Substitutions in a minibinder against an SGNH hydrolase-type esterase

The target was an SGNH hydrolase-type esterase domain-containing protein from Lactobacillales, possibly a single domain of it.

Target sequence: MSDQELFMQNMLTELTTSQRFTEGNAPAFSPDRVNYDPASPLNGRRVAFLGSSITYGLFAKGVSFVDYLQAKDGLVATKAAVSGTTLAGTDVNGYLKRMKRRFNGQKAYDLFVCQLSTNDTRHGATLGERTGNEQREGFDLSTTLGAIEEICAYVKQTLDCPVLFYTCVNQKDDGTYAQLVDELKLLQAKWDFAILDLFNDAGLNAATAARPNAMYDEVHPTQAGYLKLWLPVFEQKLGALLG

Starting minibinder: MRLSKKELVELFARIRRQNPEAAVSDLQQLLDVVENTDIVEEFTPAERQRLVQKFQFYENVVSQQMRSRGLEDNPLYNQALDLLDRLIDRFSGR

Backbone model:
């Protein structure tokens, strides 16, 4: 057995013995069981998604809220999500390089949605500093705030569409993600993006704690969590932005 | 060289059993076939979606492996991820 095969086998074994994974991803929650709504105001809207494991659906068999928006609401999504990646940095498959490769301006989008990744704070990326209101280039890409401003500048210049950042449920945050969320909100006046702030959504967080197997761990939803909790919240927000 | 739909699926199944460094040349070959033939058009939309899901799964597993092993700067691992991202784009109708 190759090293690659052993790594994948060990990962699969851990997941399939987890009650949260197996029950949270039970067949009843599959996007195949979701009824398409042809009257949805989101039908046919083209939306770009940049993110990491939560946007991808890592502990939901590769199914996230994005896939339910497609199945139920007829959204035409481009999902550019790679687990383990951060906004900060210039890694080949990190947020910044992936954004420029996947969203190069050859296609038009009605909205660009960016996950405020929990990986940046969980993996100790340098927060950085916001720049002045007049600075529109030259950001410190090694930092999370520099990367956020680079994304805003790039999307405005290359895609010329509205931007939505979303924050994540983070049940065991040590305060560093909360700080990042606060800093994102302070950038809103400069860059004029929308925010869907799930991290501070008291109703969503209470519903998450109350629903069995909605989360695989403190940051990663299951299909149950995405379908039953995240999808309605995204439908409402995207409907308000695109409706 | 041309591949059938079955051969393409089987080639990718073999690729993902290799260490990513060893898989780079086979991933490049797969991308070359996809770019120089009409093979993508032979897949239905549902088939393309399922194949994209398989590419995305492998991409996400490799990314997790890189982080757990401290290989974030490894050029061949990064090249494998880039080739996978380009394959995802081609099967996503891009």
């Amino acid at each position: 057995m190759s090293d690659q095969e052993l790594f994948m086998q060990n990962m699969l074994t851990e997941l399939t013995t987890s009650q949260r994974f197996t029950e949270g991803n039970a067949p009843a929650f599959s996007p195949d069981r979701v009824n398409y709504d042809p009257a949805s105001p989101l039908n046919g809207r083209r939306v770009a998604f940049l993110g990491s494991s939560i946007t991808y659906g890592l502990f939901a068999k590769g199914v996230s809220f994005v896939d339910y928006l497609q199945a139920k609401d007829g959204l035409v999504a481009t999902k550019a999500a790679v687990s383990g990646t951060t906004l900060a940095g210039t890694d080949v498959n990190g947020y910044l390089k992936r954004m420029k490769r996947r969203f190069n301006g050859q296609k038009a989008y009605d909205l660009f949605v960016c996950q405020l990744s929990t990986n940046d704070t969980r993996h100790g990326a340098t927060l950085g500093e916001r720049t002045g209101n007049e600075q529109r280039e030259g950001f410190d890409l090694s930092t999370t705030l520099g990367a956020i401003e680079e994304i805003c500048a790039y999307v405005k210049q290359t895609l010329d569409c509205p931007v939505l950042f979303y924050t994540c449920v983070n049940q065991k945050d040590d305060g560093t993600y909360a700080q990042l969320v606060d800093e994102l909100k302070l950038l809103q006046a400069k860059w004029d993006f929308a925010i869907l702030d799930l991290f501070n959504d008291a109703g969503l967080n209470a519903a998450t704690a109350a629903r069995p197997n909605a989360m695989y761990d403190e940051v990663h939803p299951t299909q149950a969590g995405y379908l039953k909790l995240w999808l309605p919240v995204f439908e409402q927000k995207l409907g308000a932005l695109l409706g | 060289m041309r591949l059938s739909k079955k051969e393409l699926v089987e080639l990718f199944a073999r690729i993902r059993r290799q260490n990513p460094e060893a898989a780079v040349s086979d991933l490049q070959q797969l991308l070359d076939v996809v770019e120089n033939t009409d093979i993508v058009e032979e897949f239905t939309p549902a088939e393309r979606q399922r194949l994209v899901q398989k590419f995305q799964f492998y991409e996400n597993v490799v990314s997790q492996q890189m982080r757990s092993r401290g290989l974030e700067d490894n050029p061949l691992y990064n090249q494998a991820l880039d080739l996978l991202d380009r394959l995802i784009d081609r099967f996503s109708g891009r």

All structures and effects on binding described here were computed, and none was measured in a laboratory.

The first mutant, S63N, diminished predicted binding. In the binder's fourth helix, S63 had hydrogen bonded to the backbone of the target's S83. Asparagine lay against the target's V82 instead, and the binder's Q65 lost its hydrogen bond to the target's Q4. The larger side chain may have fitted this spot less well. The starting design remained the incumbent.

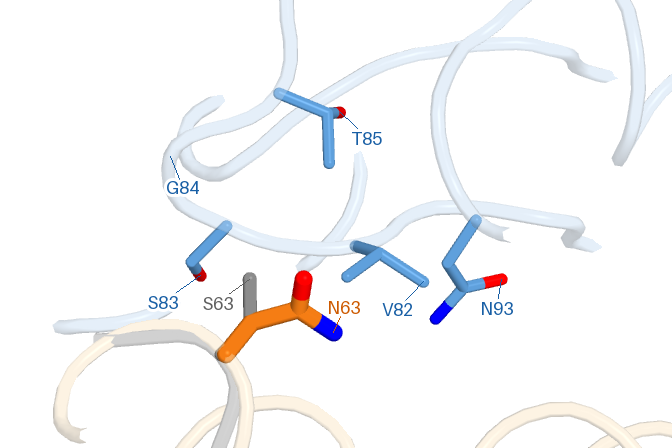
S63N near the target's V82, S83 and G84, with the old side chain gray, the new one orange and target residues blue. Throughout, dashed lines are the polar contacts of just the one model drawn; the text goes by what most predictions agree on, which may be fewer bonds.

In terms of predicted binding, Q18K was neither a gain nor a loss relative to the incumbent. This binder loop residue only grazed the target's Q4 as glutamine, and S2 and Q4 as lysine. The added charge apparently found no partner, and it was not kept.

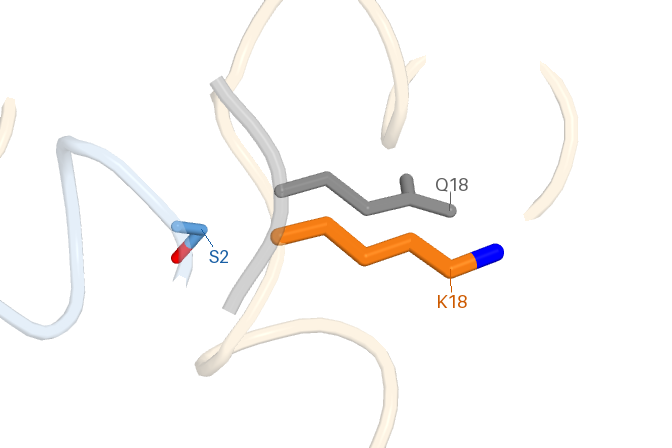
Q18K beside the target's S2.

F57M can be thought of as a neutral substitution for predicted binding. In the fourth helix, methionine kept the backbone hydrogen bond to the target's Y56 but gave up the ring's contact with the target's M11. Elsewhere, binder N19 gained a hydrogen bond to the backbone of target Q4, while binder Q56 left target Y56 and binder R69 lost its salt bridge to target D3. These shifts may have offset one another. F57 stayed.

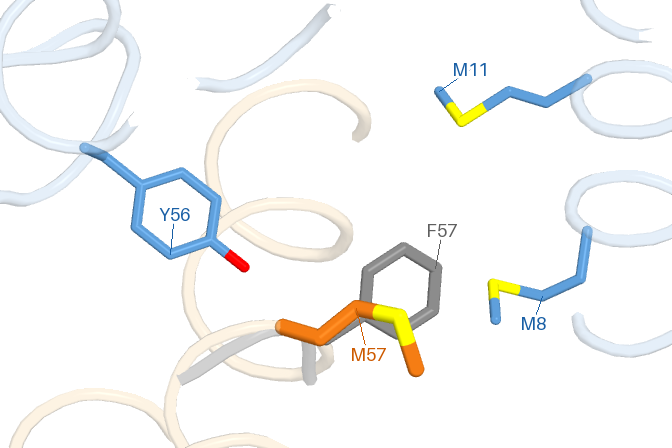
F57M with the target's M8, M11 and Y56.

Next came R17Y/N78L, which sharply diminished predicted binding. R17, in the binder's first helix, had made a salt bridge with the target's E5 and a backbone hydrogen bond to its S2. N78, in the fifth helix, had rested against the target's V92. The mutant could not be placed reliably on the target, so neither substitution could be blamed alone. Both were dropped.

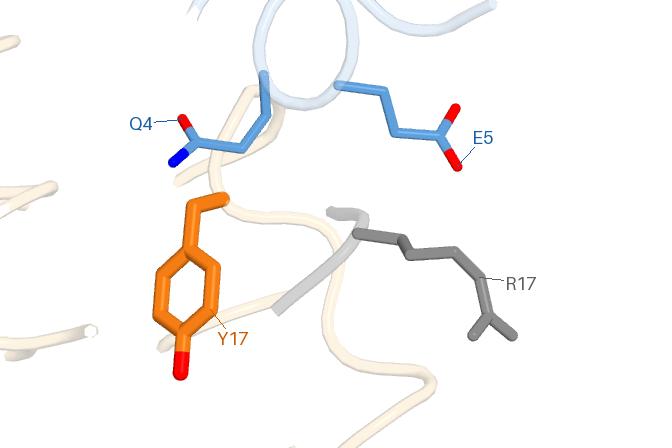
R17Y near the target's Q4 and E5, with the mutant laid onto the earlier design's pose.

V61R was a large step backward from the incumbent in predicted binding. The fourth-helix valine had sat against the target's F7, and with arginine no dependable complex emerged. A long, charged side chain was probably a poor match for this nonpolar patch, and it was discarded.

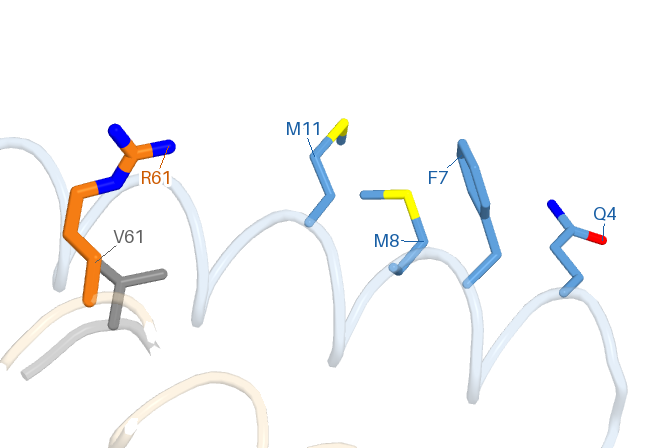
V61R among the target's Q4, F7, M8 and M11.

Q56I likewise amounted to a severe downgrade in predicted binding. The binder's Q56, also in the fourth helix, had leaned on the target's Y56, and the mutant's placement was uncertain. Isoleucine branches close to the backbone and may not have fitted where flexible glutamine did, although the old contact alone did not explain so large a loss. Q56 was retained.

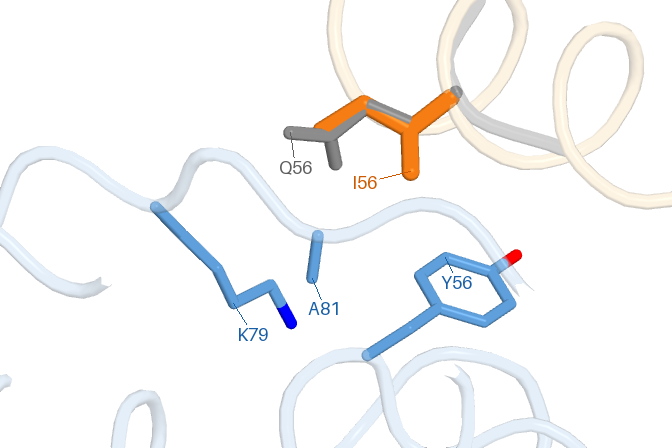
Q56I with the target's Y56, K79 and A81.

When S63I/R69Q was examined, computed binding fell steeply and no trustworthy pose remained. These fourth-helix substitutions removed the hydroxyl that bonded to the target's S83 backbone and the charge that paired with its D3. Their effects could not be separated, but the D3 bridge had vanished in F57M at no net cost, which cast suspicion on the bulkier residue at 63. Neither was kept.

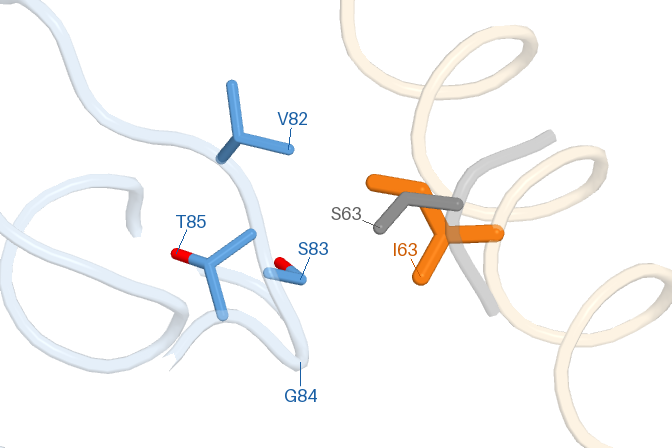
S63I beside the target's V82, S83, G84 and T85.

For predicted binding, S63D was a step backward from the incumbent. Aspartate traded the bond to the target's S83 backbone for contact with its V82 and a hydrogen bond to its N93. Binder M66 reached target V92, but binder R67 lost its hydrogen bond to the target's G84 backbone and its packing against H123. Every replacement tried at 63 was larger than serine and appeared in a poorer mutant, suggesting limited room. Serine stayed.

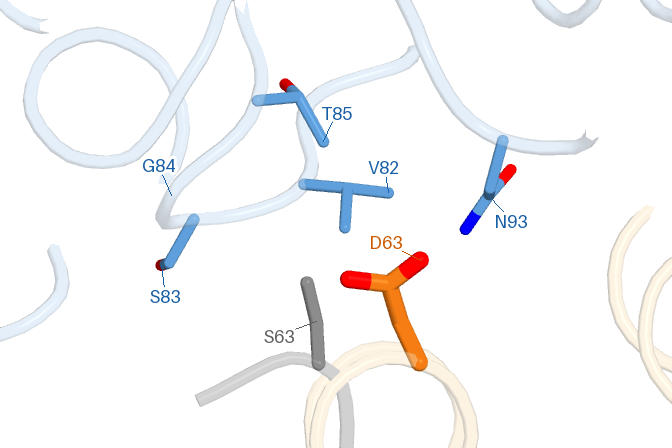
S63D with the target's V82, S83, G84 and N93.

N78E proved an upgrade to predicted binding. Glutamate preserved the fifth helix's contact with the target's V92 and added a salt bridge to its K97, plausibly because it supplied both reach and negative charge. Binder E72 and Q65 also settled against target D91 and Q4, respectively, and binder D73 no longer lay near the like-charged D91. The S63 hydrogen bond and R69 salt bridge both disappeared, so neither seemed essential. This mutant became the incumbent.

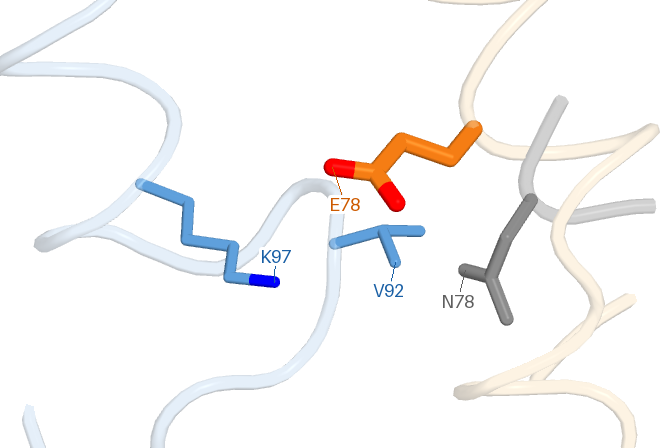
N78E with the target's V92 and K97.

D85Q, examined on this new background, diminished predicted binding. The fifth-helix aspartate had formed salt bridges with the target's R101 and R102. Glutamine still touched both arginines but could not pair with their charge, and binder D82 lost contact with R101. This basic patch evidently wanted an acid, so D85 was kept.

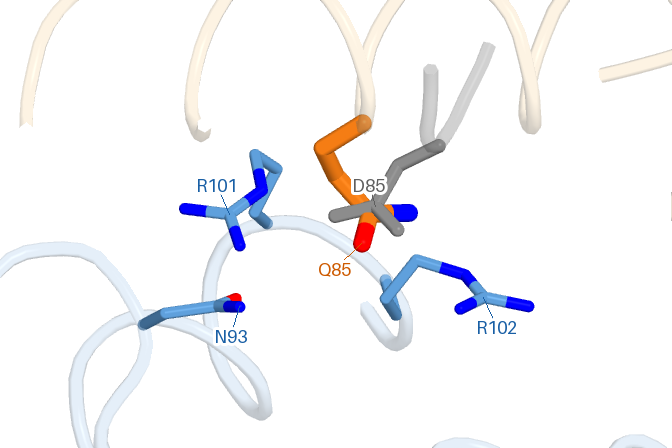
D85Q facing the target's N93, R101 and R102.

R67Y lost ground to the incumbent in predicted binding. From the fourth helix, arginine had hydrogen bonded to the backbone of the target's G84. Tyrosine instead lay against the target's T85 and hydrogen bonded to its D91. These new contacts apparently did not make up for a flexible, charged donor, and R67 remained.

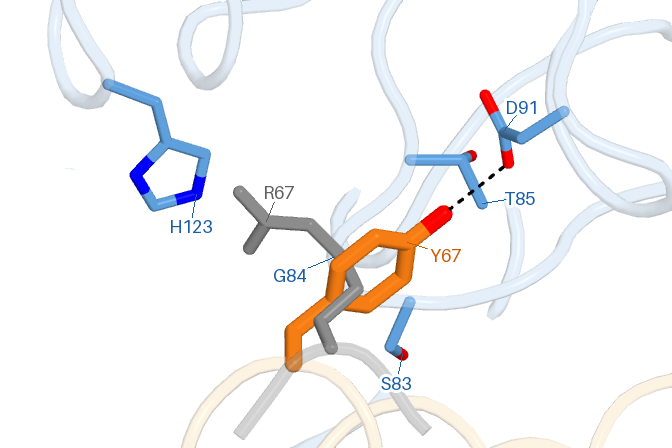
R67Y among the target's G84, T85, D91 and H123.

The pair R17E/R94L came out neutral for predicted binding. E17 kept the backbone hydrogen bond to the target's S2 but put a negative charge beside its E5. At the binder's C-terminus, R94 had hydrogen bonded to the target's T78 while lying against the like-charged K107. Leucine touched both and made a backbone hydrogen bond to K107. Binder F57 also left target M11, and binder R67 lost its bond to target G84. Relieving one repulsion may have compensated for creating another, though neither substitution was isolated. The incumbent stood.

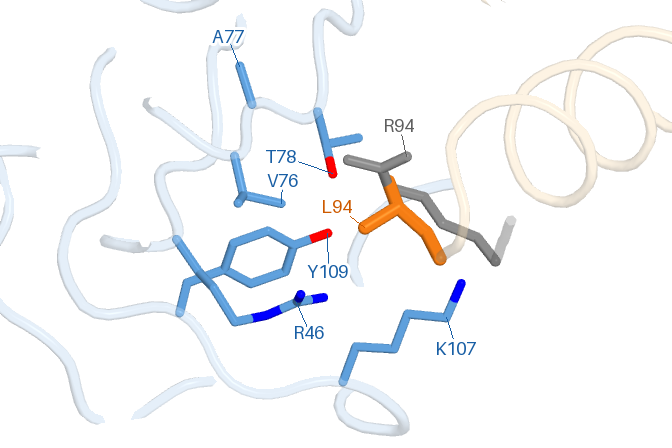
R94L with the target's R46, T78 and K107.

With Y58W/S68R, both in the fourth helix, predicted binding was enhanced. Y58 had rested against the target's Q4, which tryptophan only brushed. S68 had lacked a lasting contact, whereas arginine reached the target's F7. Binder Y77 also met target V92, while binder D82 moved off target R101. The added packing may have helped, but neither substitution could be credited alone. Both passed into the new incumbent.

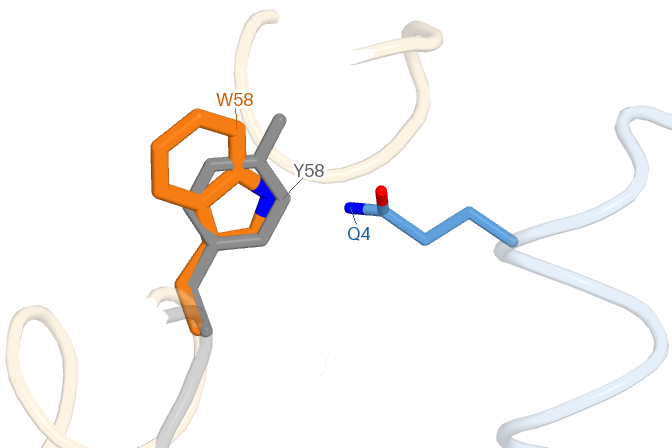
Y58W beside the target's Q4.

N60A left predicted binding far below that of the incumbent, with no credible placement on the target. In the fourth helix, N60 had nestled against the target's Y56 and V82 and hydrogen bonded to the backbones of A81 and S83, as well as to the S83 side chain. A methyl group cannot make such bonds, so the amide probably served as an anchor. It was retained.

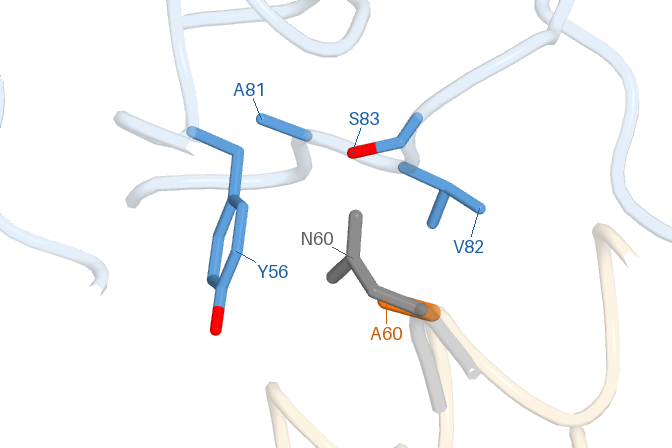
N60A with the target's Y56, A81, V82 and S83, the mutant laid onto the earlier design's pose.

R17E/E78Y represented a major downgrade to predicted binding. E17 replaced the salt bridge to the target's E5 with like charges in proximity. Y78 still touched the target's V92, but binder Y77 no longer did, and binder E59 lost its hydrogen bond to target N93. Since R17E had been tolerated alongside R94L, losing the acid at 78 was a plausible contributor, though that earlier pairing could have masked a cost at 17. Both were rejected.

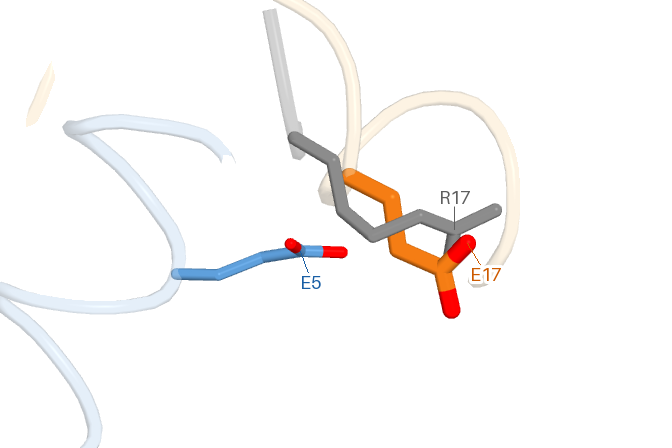
R17E beside the target's E5.

R94Q, examined alone, enhanced predicted binding. The terminal arginine had sat near the positive charge of the target's K107. Glutamine hydrogen bonded to the target's T78 and made a backbone hydrogen bond to K107, and binder E78 renewed its salt bridge to target K97, which had lapsed in the incumbent. Removing the repulsion while keeping a polar group probably helped, consistent with the earlier reading of R94L. This mutant took over.

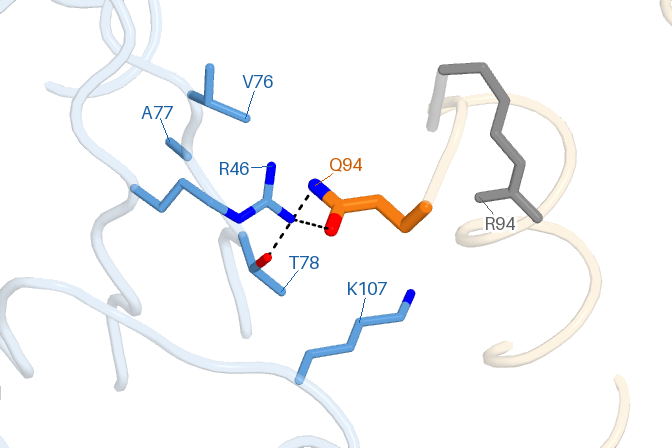
R94Q with the target's R46, T78 and K107, the old binder laid onto the new pose.

The best design overall carried Y58W/S68R/N78E/R94Q. Its interface was modelled with confidence, and its predicted binding was far better than that of the starting design.

Final minibinder: MRLSKKELVELFARIRRQNPEAAVSDLQQLLDVVENTDIVEEFTPAERQRLVQKFQFWENVVSQQMRRRGLEDNPLYEQALDLLDRLIDRFSGQ

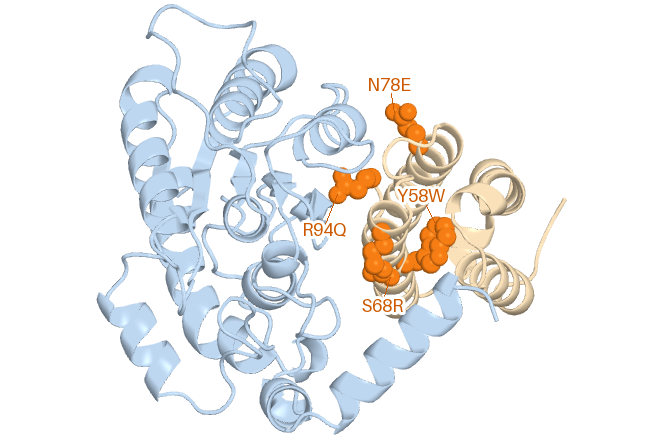
The final complex, with the target pale blue, the binder pale orange and side chains that differ from the start as orange spheres.

The predictions favored an interface carried by the binder's fourth and fifth helices. On the fourth, they favored the N60 amide against the target's A81 to S83 stretch, a compact nonpolar residue at 61 against its F7 and M8, a small serine at 63, and the original Q56 and R67. Position 57 tolerated either phenylalanine or methionine. W58 and R68 were supported only as a pair, and the contact of R68 with target F7 did not persist in the final model.

On the fifth helix, the predictions favored acids facing the target's basic residues: E78 toward K97, and D85 toward R101 and R102, with the untested D89 also pairing with R102. At the binder's C-terminus, they favored uncharged, polar Q94 beside the target's T78 and K107. The changes they disfavored were removing the amide at 60, placing arginine at 61, isoleucine at 56 or tyrosine at 67, enlarging 63 and neutralizing 85. Leucine or tyrosine at 78 also looked best avoided, although each was tried only with a second substitution.